# Fitting a three-helix minibinder to an archaeal thioredoxin

A methionine on a surface loop stood out in this site on the probable thioredoxin of Methanothermobacter thermautotrophicus, offering a flexible, nonpolar side chain to a 66-residue minibinder. All structures and binding effects described here were computed, and none were measured.

Target sequence: VVNIEVFTSPTCPYCPMAIEVVDEAKKEFGDKIDVEKIDIMVDREKAIEYGLMAVPAIAINGVVRFVGAPSREELFEAINDEME

Starting binder sequence: SNEREAARNFYRAVLEAEEDEEALEEIVREGIKKNRRAGELFVEVLEEEGVDDRIYRVAKRVLEEQ

Modelled complex:
């Protein structure tokens, strides 16, 4: 199972786009991925752990792979890379 | 760029959570320590916008200490 963590904030204008792409990934990959949506101001310990200075950001299996909202193709390729 | 806009979004998120100021400063301080390049971009963006608040000053000070 590939872990996807999407880091957001309530007022972030590009965060809905990142959430949408991650939601598309969940529909495509189903039970092969696990998605967690994290508000950086609520889970401050996680933000500190990753050294996040930007939102949105997406971590795959504990490694930040994207800062900003990636395209569907970019995210899916990164997920497939983790399954190989 | 996405990176610069993401940095602005982070600053706004930190600013809006102002009631826990010490925790906000900790997030900024620890973030820079773990990712200096992200911190440098964050400060650069704030300077371009003419920001001179406590969050900016903490970030600037931490960069200088490293």
């Amino acid at each position: 199972v590939v872990n996807i963590e999407v880091f957001t904030s309530p007022t972030c204008p590009y965060c809905p786009m990142a959430i949408e792409v991650v939601d598309e990934a969940k529909k495509e990959f189903g039970d092969k991925i696990d998605v967690e949506k994290i508000d950086i101001m609520v889970d401050r310990e996680k933000a500190i752990e990753y050294g996040l200075m930007a939102v949105p950001a997406i971590a795959i299996n504990g490694v930040v792979r994207f800062v900003g909202a990636p395209s569907r193709e970019e995210l899916f390729e990164a997920i497939n890379d983790e399954m190989e | 760029s996405n990176e610069r806009e993401a940095a602005r979004n982070f600053y706004r998120a930190v600013l809006e959570a102002e009631e826990d100021e010490e925790a906000l400063e900790e997030i900024v301080r620890e973030g820079i320590k773990k990712n200096r390049r992200a911190g440098e971009l964050f400060v650069e963006v704030l300077e371009e916008e003419g920001v001179d608040d406590r969050i900016y000053r903490v970030a600037k000070r931490v960069l200088e200490e490293q």

That methionine, the target's Met53, initially lay against binder residues Phe10, Ile32, Ala38 and Phe42. The binder's first helix ran past the target's Cys12, Pro13 and Tyr14 and hydrogen-bonded to the backbone of its Val55, while the second helix met the target's Arg44 and Ile48. A script chose the swaps, and each trial was compared with the baseline, meaning the best design up to that point.

## Trial 1: I32W

The predicted effect of I32W was to reduce target engagement relative to the starting design. Ile32, in the binder's second helix, had rested against the target's Met53, whereas tryptophan only grazed it. Contacts shifted elsewhere too, and binder Glu16 lost its hydrogen bond to target Thr11. The broad, rigid ring may have fitted poorly where a compact side chain had sat. The swap was dropped.

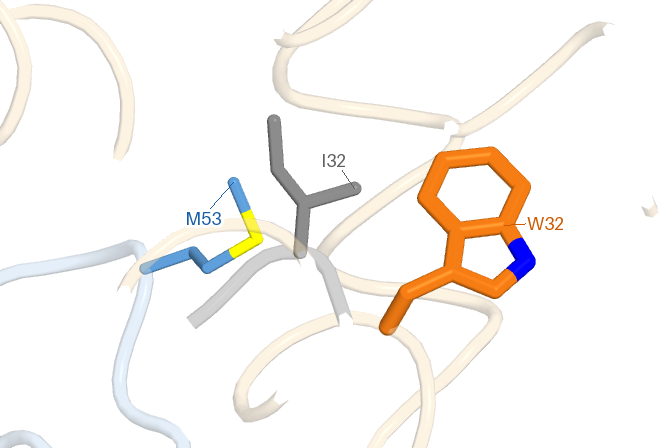
The I32W swap beside target Met53, with the old side chain in gray, the new one in orange and the target residue in blue. The close-ups each come from a single predicted structure, whose polar contacts are dashed; a bond that most other predictions lack is treated as absent in the text.

## Trial 2: G39A, F42Y and V45K

The thing to know about G39A, F42Y and V45K is that together they greatly weakened the predicted interaction. In the binder's third helix, Phe42 had leaned on target Met53, Gly39 had brushed it, and Val45 had made no lasting target contact. The variant could not be placed reliably. A hydroxyl or charge may have disturbed nonpolar packing, but no swap could be singled out, and the baseline stood.

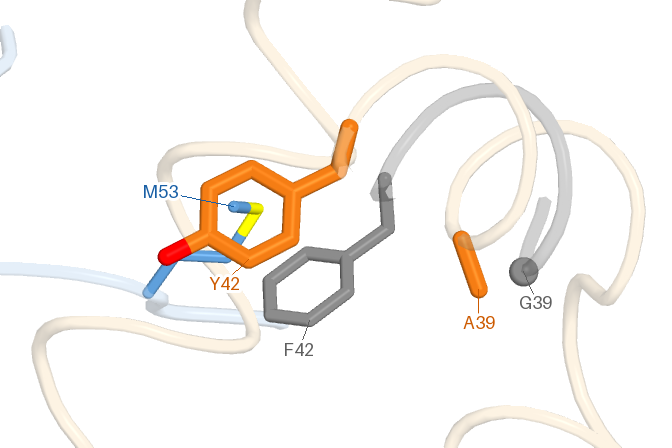
The binder's F42Y and G39A swaps, shown with target Met53.

## Trial 3: G39A

The short version for G39A alone: better predicted binding. Like glycine, alanine only skimmed the target's Met53. Binder Lys34 gained contact with target Tyr50, while the first helix lost some contacts, so the interface offered no clear explanation. Alanine favors helices more than glycine does and may have steadied the third helix. G39A was kept, and its result pointed to F42Y, V45K or both as the trouble in trial 2.

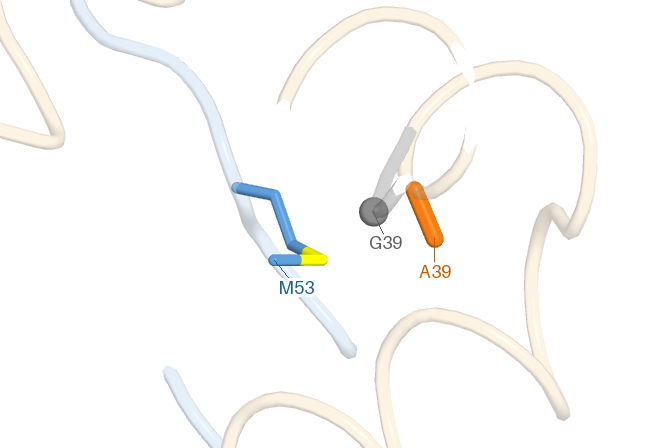
The binder's G39A swap next to target Met53.

## Trial 4: E5Y, N9Q and E16W

With E5Y, N9Q and E16W, modelled target engagement fell below the baseline. Along the binder's first helix, Tyr5 kept the contact with target Tyr14, and Trp16 settled against target Thr11 and Met41. Binder Gln9, however, lacked the hydrogen bond that asparagine had made to the target's Val55 backbone. The longer amide may have been poorly positioned, although its effect was not isolated. All three swaps were discarded.

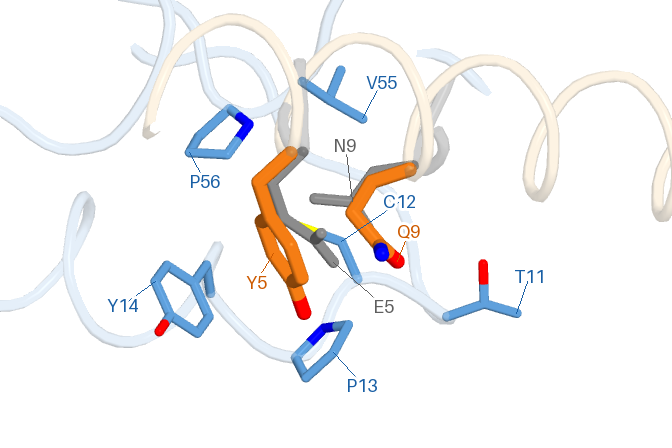
The N9Q and E5Y swaps with target residues including Cys12, Pro13, Tyr14 and Val55.

## Trial 5: R12I, V14I and K34R

Taken together, R12I, V14I and K34R strengthened the predicted interaction. Arg34, in the binder's second helix, preserved lysine's contacts with target Tyr50 and Gly51 and added a hydrogen bond to the target's Glu49 backbone. Arginine's guanidinium group suits backbone carbonyls, making this a plausible contributor. Binder Ile12 only brushed target Thr11, and binder Ile14 had no consistent target contact, but either could have helped indirectly. All three entered the baseline.

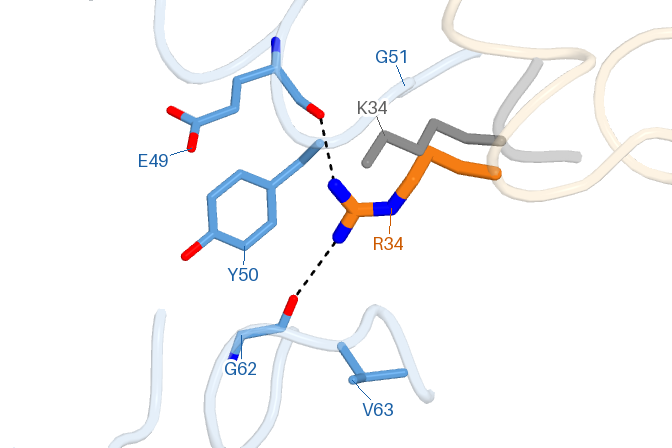
The K34R swap with target residues including Glu49, Tyr50 and Gly51.

## Trial 6: E5L, F10E and E26Q

The short version for E5L, F10E and E26Q: much worse expected binding. Binder Phe10 had nestled among the target's Ile40, Leu52, Met53, Ala54 and Val55, while binder Glu5 and Glu26 had touched target Tyr14 and Ile48, respectively. No dependable arrangement emerged for the variant. Putting a carboxylate on that nonpolar patch seemed the likeliest cause, since burying a charge is costly. The baseline was retained.

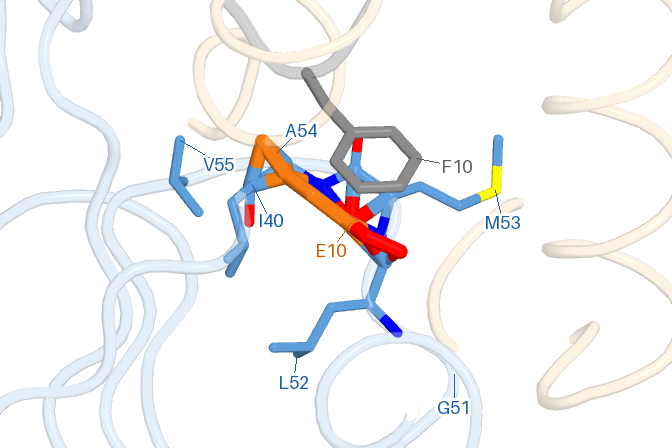
The F10E swap with target Ile40 and the loop from Gly51 to Val55.

## Trial 7: E5F, A13F and E26V

The computed effect of E5F, A13F and E26V was a large drop in target engagement. Binder Ala13 had sat just within reach of target Ser9, Ile40 and Met41, so a phenyl ring there may have crowded the interface. Replacing the glutamates beside target Tyr14 and Ile48 could also have mattered. The new complex was too uncertain to separate these explanations, and the swaps were dropped.

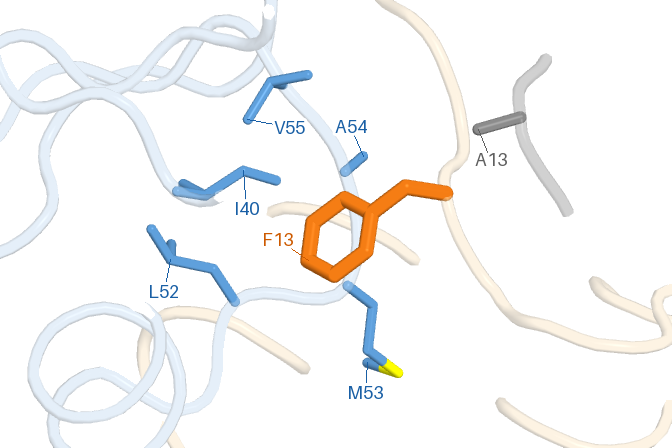
The A13F swap with target Ile40 and the loop from Leu52 to Val55.

## Trial 8: A38I

The thing to know about A38I is that it weakened the modelled interaction. Ala38, in the binder's third helix, had by now only light contact with target Met53. Isoleucine pressed against both that residue and target Val67, yet the added contact brought no benefit. Its branched side chain may have been too bulky for the space, or less comfortable in a helix. Alanine stayed.

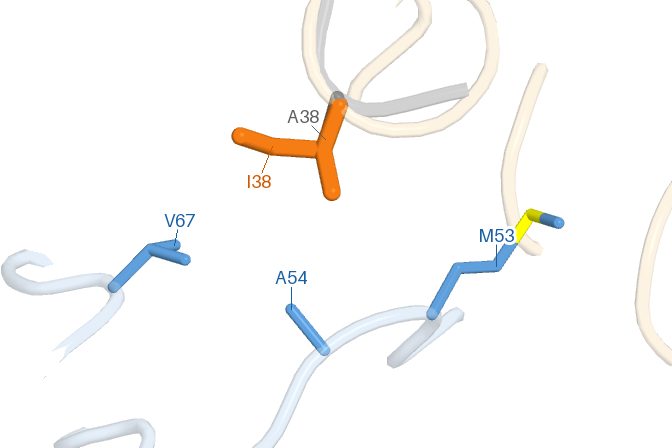
The A38I swap with target Met53, Ala54 and Val67.

## Trial 9: N9E, A17G and R34E

In short, N9E, A17G and R34E left predicted binding about the same. Binder positions 9 and 34 lost their hydrogen bonds to the backbones of target Val55 and Glu49 but kept their packing. Binder Gly17, like alanine, only grazed target Met41 and Arg44. Those hydrogen bonds may therefore have been dispensable, or their loss was offset in a way the contacts did not reveal. The baseline was unchanged.

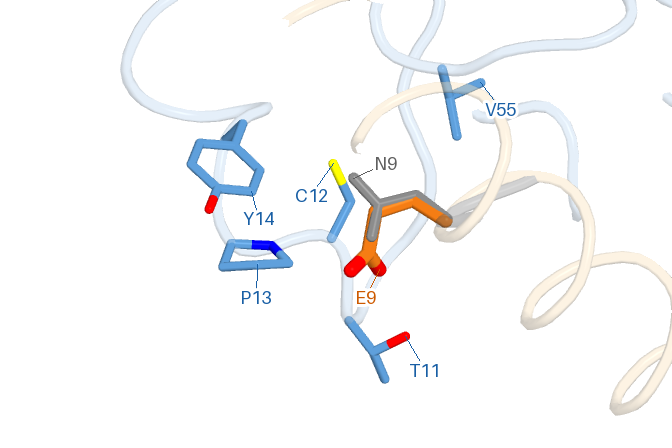
The N9E swap with target Thr11 through Tyr14 and Val55.

## Trial 10: A6I

A6I sharply reduced predicted target engagement relative to the baseline. Ala6, in the binder's first helix, had lain against target Val55, with a hydrogen bond joining their backbones. With isoleucine, no trustworthy placement was found. Such a bond requires the main chains to approach closely, and a larger, branched side chain probably held them apart. The swap was rejected.

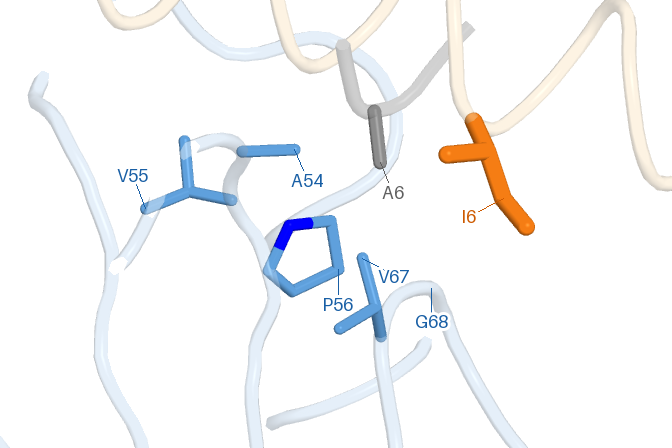
The A6I swap with target Ala54, Val55, Pro56, Val67 and Gly68.

## Trial 11: N35Q

The point to take from N35Q is that it slightly strengthened the computed interaction. Asn35, in the loop between the binder's second and third helices, had no persistent contact with the target. Glutamine reached the target's Val64. Its extra methylene probably supplied the necessary length while keeping a polar tip suited to a loop. Gln35 joined the baseline.

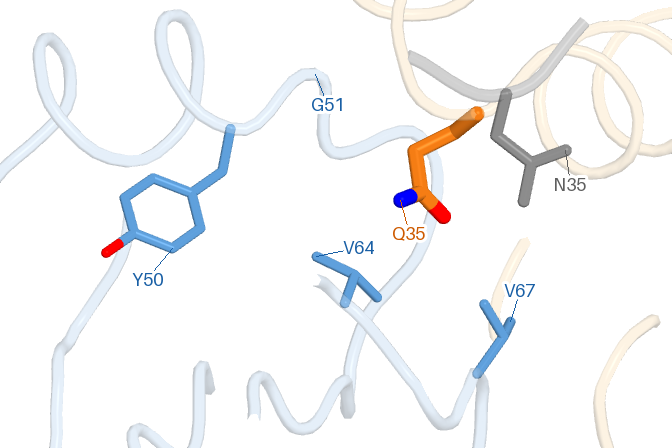
The N35Q swap with target Tyr50, Gly51, Val64 and Val67.

## Trial 12: F10S and A17E

The short version for F10S and A17E: far worse predicted binding. Binder Phe10 had covered target Ile40, Leu52, Met53 and Ala54, whereas binder Ala17 had only skimmed target Met41 and Arg44. The variant's position on the target was uncertain. Small, polar serine probably could not replace the ring's nonpolar surface, although a contribution from A17E could not be excluded. Neither swap was kept.

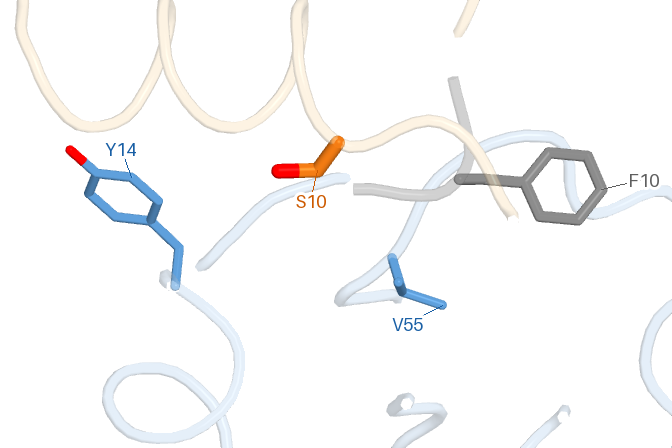
The F10S swap with target Tyr14 and Val55.

## Trial 13: A38F

The modelled effect of A38F was to lower target engagement far below the baseline. The ring met target Val67 in place of alanine's light touch on target Met53. Binder Glu26 and Gln35 lost their contacts with target Ile48 and Val64, while binder Ser1 gained contacts with target Gly68 and Ala69. This suggested that the bulk had shifted the whole binder, consistent with the milder penalty for isoleucine. Ala38 remained.

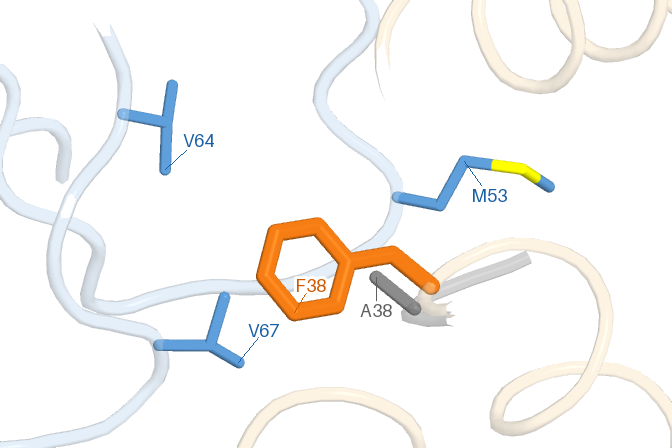
The A38F swap with target Met53, Val64 and Val67.

## Trial 14: N9F, F10I and R34Y

The thing to know about N9F, F10I and R34Y is that they severely weakened the predicted interaction. The binder gave up the Asn9 and Arg34 side chains that had hydrogen-bonded to the target's backbone, along with the Phe10 ring, and no credible complex resulted. Isoleucine is nonpolar but may have lacked the reach to cover the patch around target Leu52. With three swaps at once, the cause remained open. The baseline held.

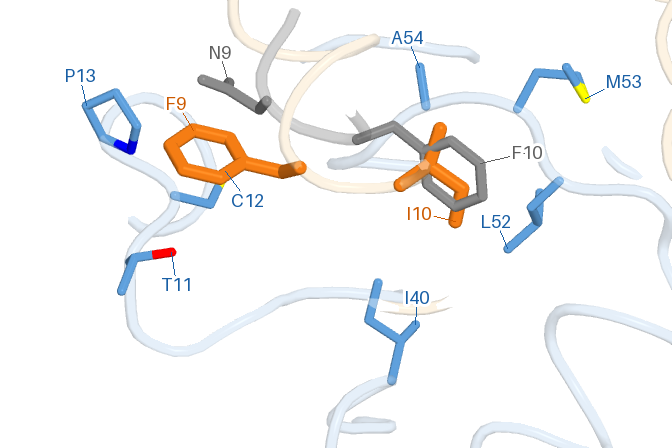
The F10I and N9F swaps with target residues including Cys12, Pro13, Ile40, Leu52 and Met53.

## Trial 15: N9G, I14L and A23E

In brief, N9G, I14L and A23E gave better expected binding. The contacts did not explain why. Binder Gly9 lost asparagine's packing and its hydrogen bond to target Val55, and neither Leu14 in the first helix nor Glu23 in the second engaged the target steadily. Leucine might have improved the binder's own helix or core, but that was untested. All three swaps were carried forward.

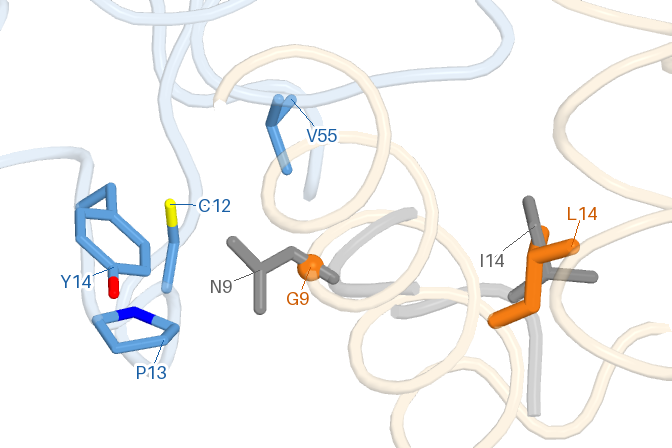
The N9G and I14L swaps with target Cys12, Pro13, Tyr14 and Val55.

## Trial 16: G9N and E19P

G9N and E19P improved predicted target engagement relative to the baseline. Restored binder Asn9 again lay against target Cys12 and Pro13 and hydrogen-bonded to the target's Val55 backbone. In a binder loop, Pro19 gave up glutamate's salt bridge to target Arg44 and scarcely reached that residue. The recovered contacts, a stiffer loop or both may have outweighed that loss. Both swaps were kept.

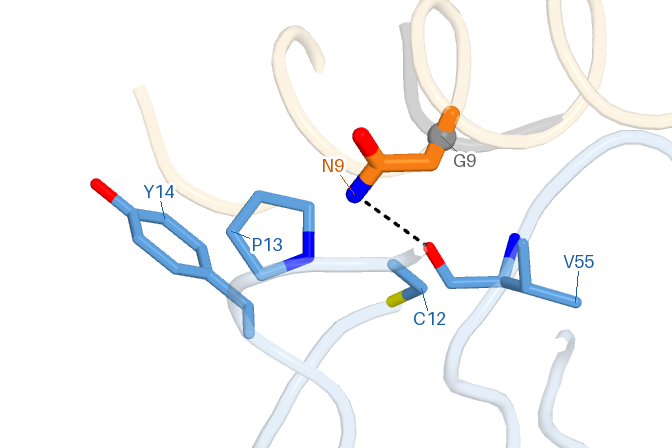
The G9N swap with target Cys12, Pro13, Tyr14 and Val55.

## The resulting design and what the target wants

The design from trial 16 was the best overall, with a confidently modelled interface and far better predicted binding than the start. Its net swaps were R12I, V14L, E19P, A23E, K34R, N35Q and G39A. In this complex, binder Glu23 formed a salt bridge with target Arg44 and joined binder Glu26, Ile27 and Glu30 around target Ile48.

Final binder sequence: SNEREAARNFYIALLEAEPDEEELEEIVREGIKRQRRAAELFVEVLEEEGVDDRIYRVAKRVLEEQ

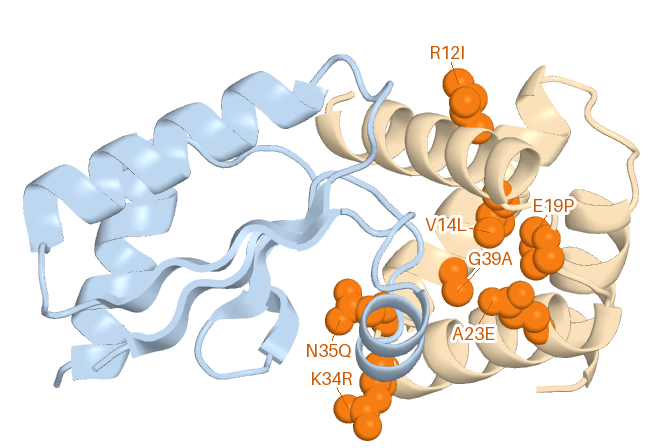
The whole final complex, with the target in pale blue, the binder in pale orange and the side chains that differ from the start as orange spheres.

The predictions favored a binder that covered the nonpolar patch around target Met53 while staying close to the neighboring backbone. On the binder, that meant a small alanine at position 6, opposite target Val55, and phenylalanines at positions 10 and 42. Every variant that replaced either ring fared far worse, though always alongside other swaps. Near target Met53, alanine suited binder positions 38 and 39, and isoleucine did better than tryptophan at 32.

Around that center, the predictions favored polar binder side chains: asparagine at 9 and arginine at 34 to meet the target's backbone, glutamate at 23 facing target Arg44, and glutamine at 35 reaching target Val64. Only the slight gain from glutamine was isolated, and positions 9 and 34 tolerated some alternatives. The changes to avoid were added bulk at binder positions 6, 32 and 38 and, less certainly, a large ring at 13 or the loss of either central phenylalanine.